The target is a bacterial DUF2442 domain-containing protein, or possibly one domain of it. The site centres on strands that mix acidic, basic and threonine side chains, bordered by helical residues and the C-terminal tail.

Target sequence: MSTTADKVTKEKETVAVAVRAEGRTIIVELYDGRTVSFPADRYKILHKAKDHELKAVTLRAGGTALRWENLDEDLTVEGIVAGRFQL

Starting minibinder, 67 residues: NQFGSEDYIYIGRVFKENFSEEERKGLLENEKSRKRVKKELLDIFKDDPELKDKALMFFLYVFAMLR

All structures and outcomes here are computed, and none has been checked by experiment. Each step makes replacements in the baseline, the best design so far. Residues belong to the binder unless marked as the target's.

Problem: Q2F/R34A changes Q2, which has no steady contact, and R34, which forms a salt bridge with target E73. Is the binder predicted to become less sticky?

Solution: Yes, less sticky. No reliable bound structure emerges. Losing the bridge is a plausible cause, but this step cannot separate the two replacements.

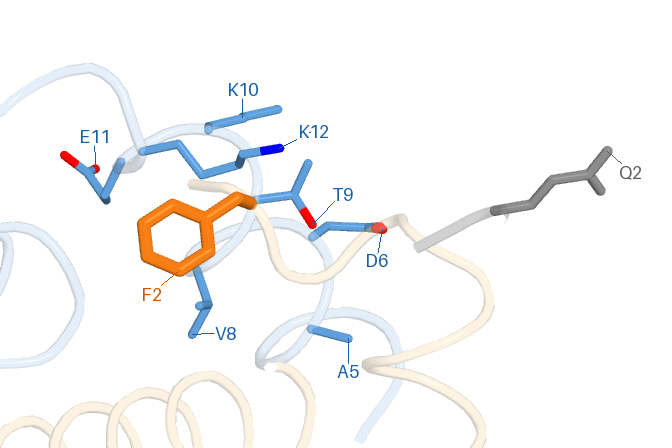
Q2F overlaid on the earlier pose near target V8, T9 and K10, with the old side chain gray, the new one orange and target residues blue. Dashes in these pictures mark polar contacts in a single prediction; the text counts only contacts that most of the models share.

Problem: In helix 4, L56 rests against target D74 and Y61 against target V8. Is L56S/Y61W predicted to bind more strongly or more weakly than the baseline?

Solution: More weakly, with no dependable placement. Serine may offer too little packing surface, or tryptophan too much bulk.

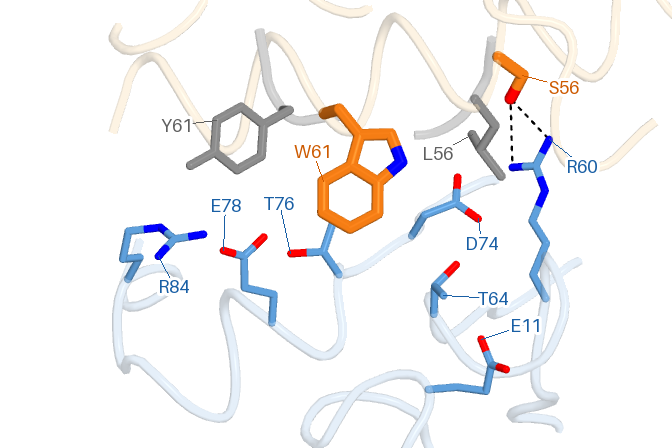
L56S/Y61W with target R60, D74, T76 and R84.

Problem: S5A removes the hydroxyl from a loop residue that grazes target T9. Does predicted binding go up, go down or stay flat?

Solution: Flat, so the baseline stays. Alanine brushes target A5 and T9, and the hydroxyl seems to contribute little.

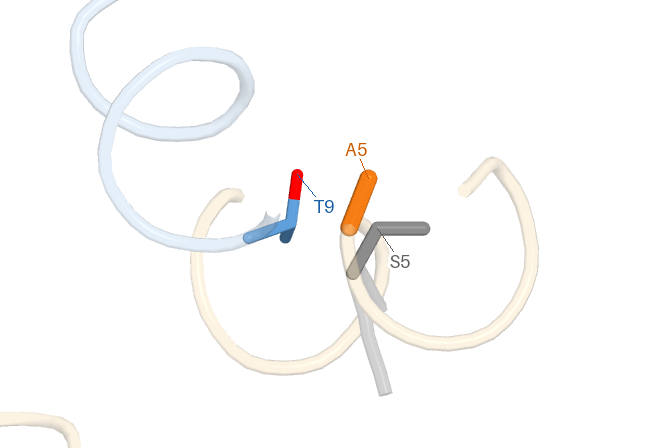
S5A beside target T9.

Problem: R34L puts leucine in place of the helix 3 arginine paired with target E73. If built, would it be expected to beat the baseline?

Solution: Probably not; it would fall short. Its docking is uncertain. This position appears to prefer a long, positive side chain to a shorter, greasy one.

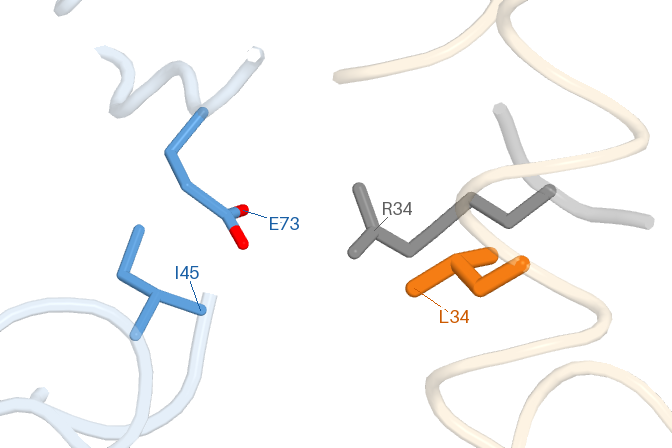
R34L with target I45 and E73.

Problem: S33L/R67N changes S33, which has no stable partner, and the terminal R67, which lies against target Q86. Does it make the modelled binder less effective?

Solution: No, more effective, and this becomes the baseline. L33 makes no steady contact, N67 only skims target Q86, and M57 loses target A61. These contacts do not explain the gain.

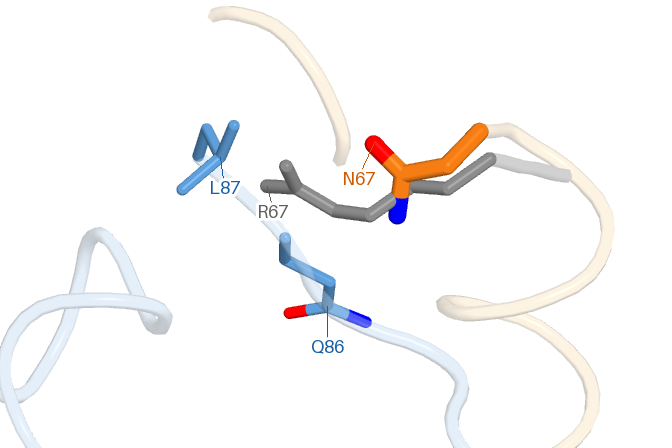
R67N with target Q86 and L87.

Problem: L56 sits against target R60 and D74. Does L56E tend to improve or spoil predicted binding?

Solution: It spoils it badly, leaving no convincing complex. Glutamate could in principle pair with target R60, but it probably sacrifices nonpolar packing and repels target D74.

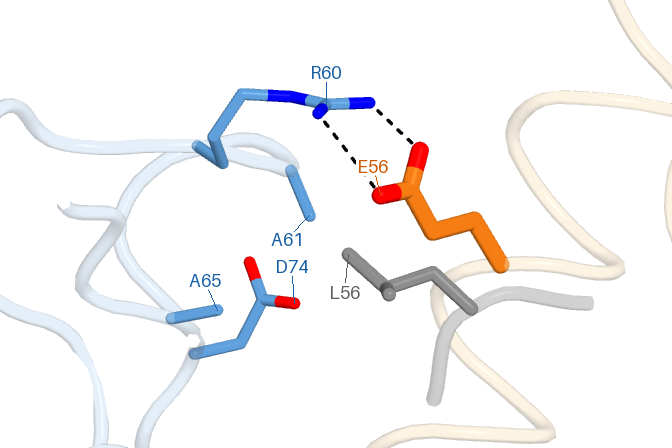
L56E with target R60, A61, A65 and D74.

Problem: Y8F removes the hydroxyl from a helix 1 tyrosine touching target A5, V8 and T9. Is the binder expected to become less sticky?

Solution: Yes, less sticky, and it cannot be placed reliably. Since the ring remains, the hydroxyl seems to matter, though the contacts do not show why.

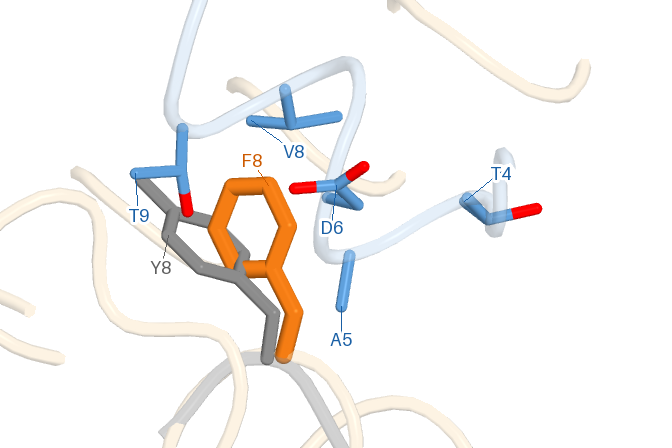
Y8F overlaid on the earlier pose near target A5, V8 and T9.

Problem: I9 grazes target A5, while Y61 leans on target T4, K7 and V8. Is I9F/Y61E a stronger or weaker binder in the prediction?

Solution: Neither; it is about on par, and is not kept. Neither new residue holds a contact. The binder shifts, Y8 leaves target A5 and V8, and F58 leaves target T4, suggesting that this arrangement can manage without those contacts.

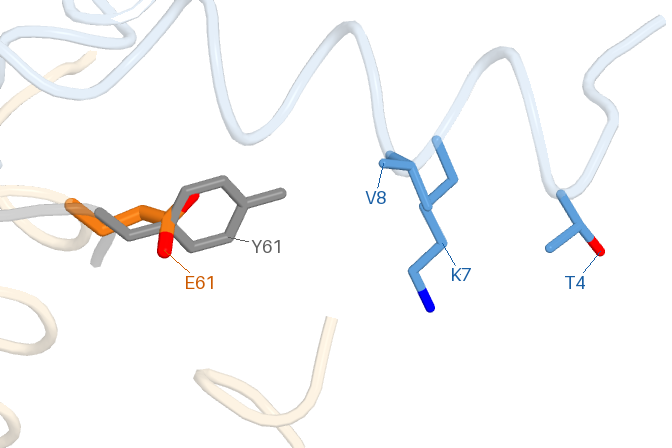
Y61E with target T4, K7 and V8.

Problem: F63L changes a helix 4 ring that lightly touches target Q86. Up, down or flat for computed binding?

Solution: Up, and F63L joins the baseline. L63 and L28 now both pack against target L87, and N67 settles against target Q86, although R34 loses its bridge to target E73. The smaller leucine may let the target's tail nestle closer.

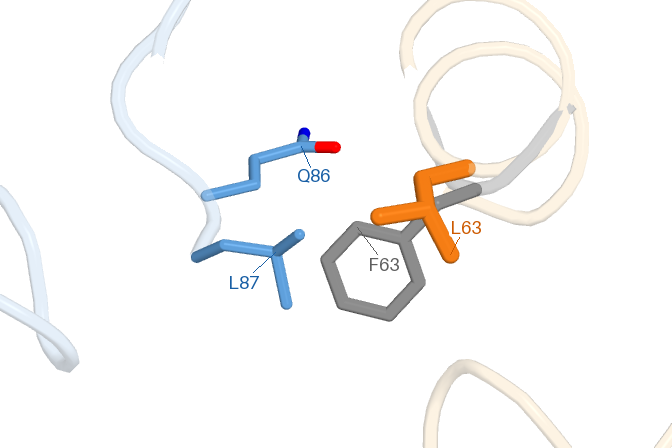
F63L with target Q86 and L87.

Problem: In this baseline, Y8 contacts target A5 and V8. Would Y8F, if built here, be expected to bind better?

Solution: Probably not; it would fall far short. F8 has no lasting contact and the binder moves. The hydroxyl may help hold the ring, or the binder, in position.

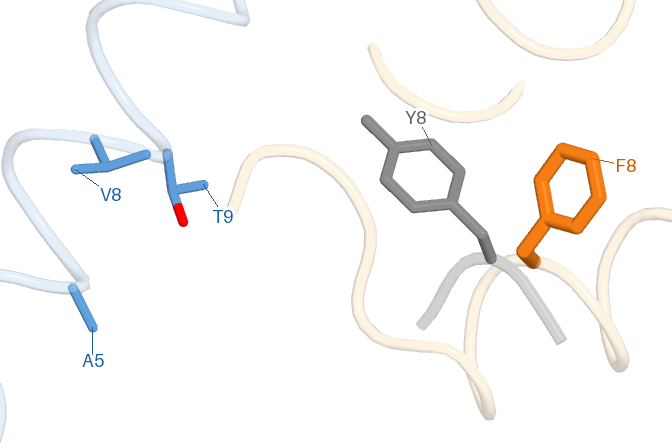
Y8F with target A5, V8 and T9.

Problem: D53 touches target A61, and Y61 touches target K7 and V8. Is D53F/Y61H predicted to make the binder less effective?

Solution: Yes, far less, with no trustworthy docking. A bulky ring at 53 or a smaller, more polar ring at 61 could be responsible.

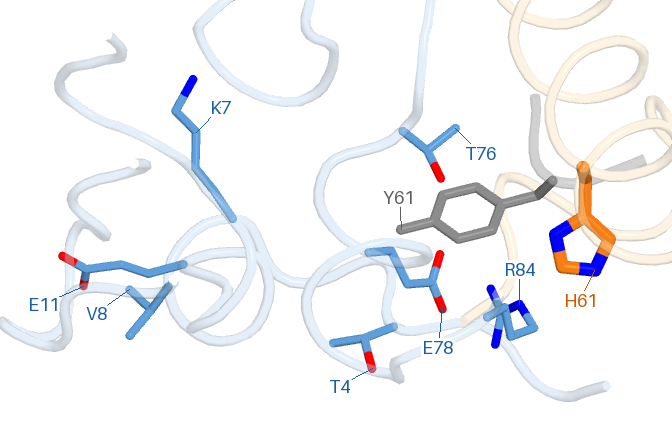
Y61H with target T4, K7, V8 and E11.

Problem: L28H/Y61F alters the leucine against target L87 and the tyrosine against target K7 and V8. Does it improve or spoil modelled binding?

Solution: It spoils it severely, and the bound arrangement is unresolved. Polar histidine may disrupt the leucine pairing, though the lost hydroxyl could also contribute.

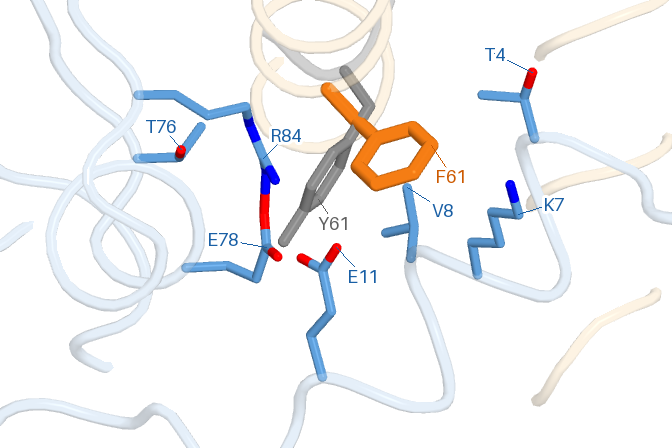
Y61F with target K7, V8, E11 and R84.

Problem: K35 forms a salt bridge with target E73 and a hydrogen bond to the backbone of target L71, while Y61 meets target K7 and V8. Is K35L/Y61F predicted to be less sticky?

Solution: Yes, much less, with no credible placement. Leucine can make neither of lysine's polar interactions. However, Y61F appears in this step and the previous one, so it could underlie both losses.

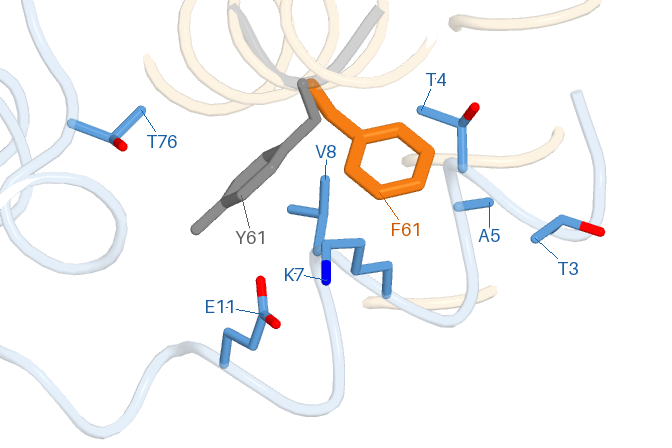
Y61F overlaid on the earlier pose near target T4, K7 and V8.

Problem: L56F puts a ring where leucine meets target R60 and D74. Is the predicted binding stronger or weaker?

Solution: Far weaker, and no clear complex forms in the model. With glutamate also losing here, as does serine in a paired replacement, leucine's size and shape probably matter alongside its nonpolar character.

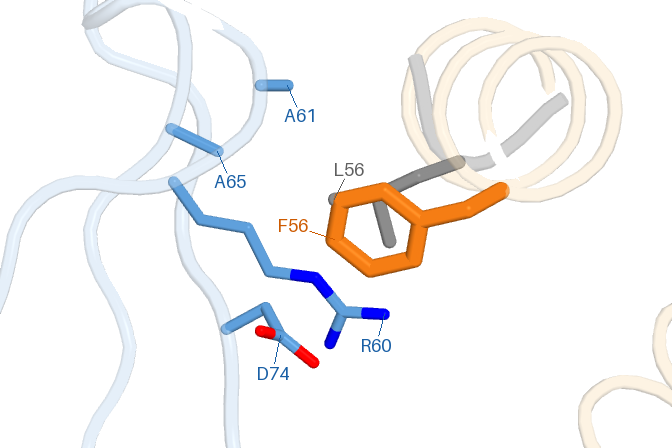
L56F with target R60, A61, A65 and D74.

Problem: E6P/L28I changes E6, which has no steady contact, and L28, which rests on target L87. Is expected binding up, down or flat?

Solution: Up, and both replacements enter the baseline. I28 still meets target L87, while P6 has no stable partner. Proline may steady the start of helix 1, or isoleucine may fit better, but the contacts do not settle it.

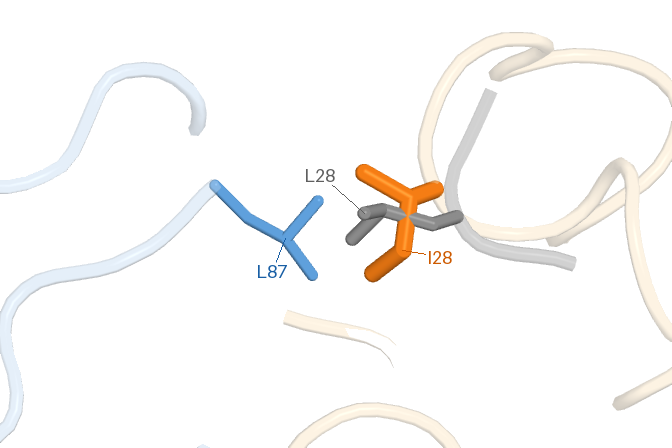
L28I beside target L87.

Problem: Q2 holds no contact, while E31 pairs with target K48 and sits near the like charge of target E73. Would Q2I/E31D be expected to beat the baseline?

Solution: Probably not; it would fall well short. I2 stays unengaged, and D31 pairs with target K44 instead. The shorter acid may not reach target K48, although an effect of Q2I cannot be excluded.

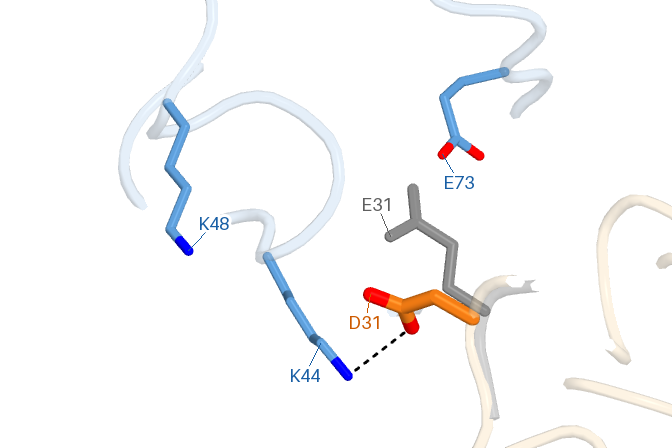
E31D with target K44, K48 and E73.

Problem: I28 lies against target L87, and A64 just reaches target R84 and Q86. Does I28H/A64K make the modelled binder less effective?

Solution: Yes, much less, and its position becomes uncertain. Histidine may weaken the nonpolar contact, and lysine may crowd or repel target R84.

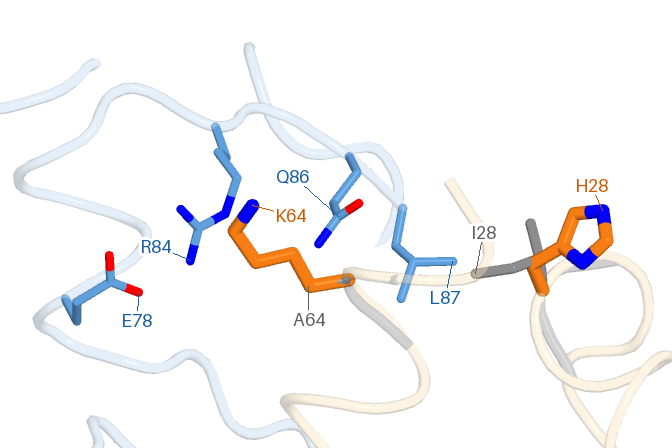
I28H/A64K overlaid on the earlier pose near target R84, Q86 and L87.

Problem: K38 forms salt bridges with target D72 and D74 and a hydrogen bond to the former's backbone, despite the nearby positive target R67. L60 covers target D74 and T76. Does K38G/L60F improve or spoil predicted binding?

Solution: It spoils it heavily, leaving no reliable structure of the pair. Glycine removes the charged side chain and may loosen helix 3, while phenylalanine may crowd the target strand. Either could account for the loss.

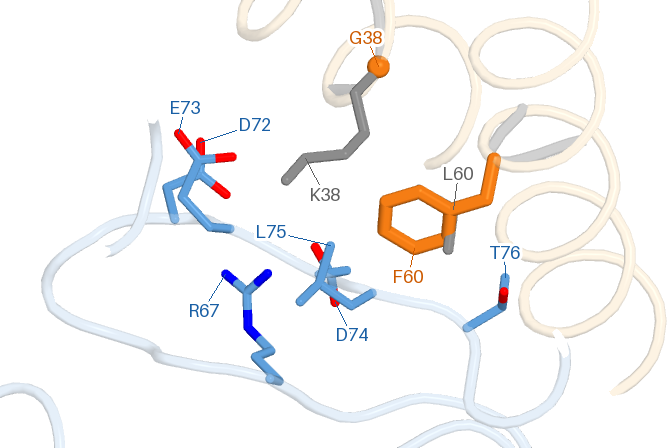
K38G/L60F with target R67, D72, D74 and T76.

The best design is E6P/L28I/S33L/F63L/R67N. It has a confidently modelled interface and is predicted to bind far better than the start.

Final sequence: NQFGSPDYIYIGRVFKENFSEEERKGLIENEKLRKRVKKELLDIFKDDPELKDKALMFFLYVLAMLN

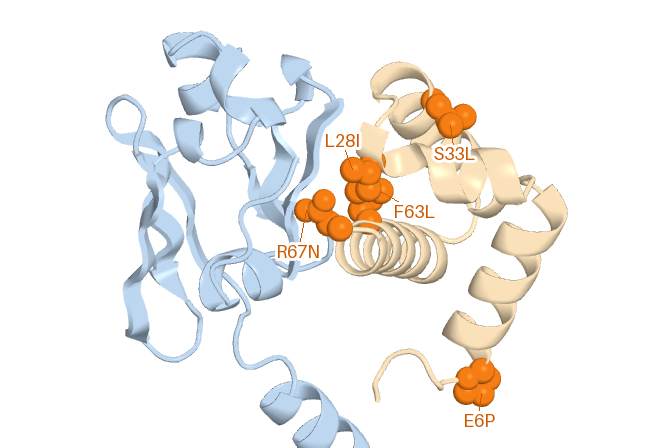
The whole final complex, with the target pale blue, the binder pale orange and side chains that differ from the start as orange spheres.

The predictions favor a binder that meets the target's acidic strand with positive charge: K35 at target L71 and E73, and K38 at target D72 and D74. Nearby, E31 pairs with target K48. Helix 4 supplies the packing, with D53 at target A61 and the nonpolar, nonaromatic L56, M57 and L60 across target R60, T64, D74 and T76. At the tail, I28 and R34 meet target L87, N67 meets target Q86, and leucine is preferred to phenylalanine at 63. Tyrosine is favored at 8, although it is not among the final steady contacts.

Single replacements argue against an acid or a ring at 56, leucine at 34 and phenylalanine at 8. Paired replacements give less certain warnings: the predictions favor keeping both lysines and glutamate's reach at 31, and avoiding histidine at 28, lysine at 64, bulky rings at 53 and 60, and other rings in place of Y61.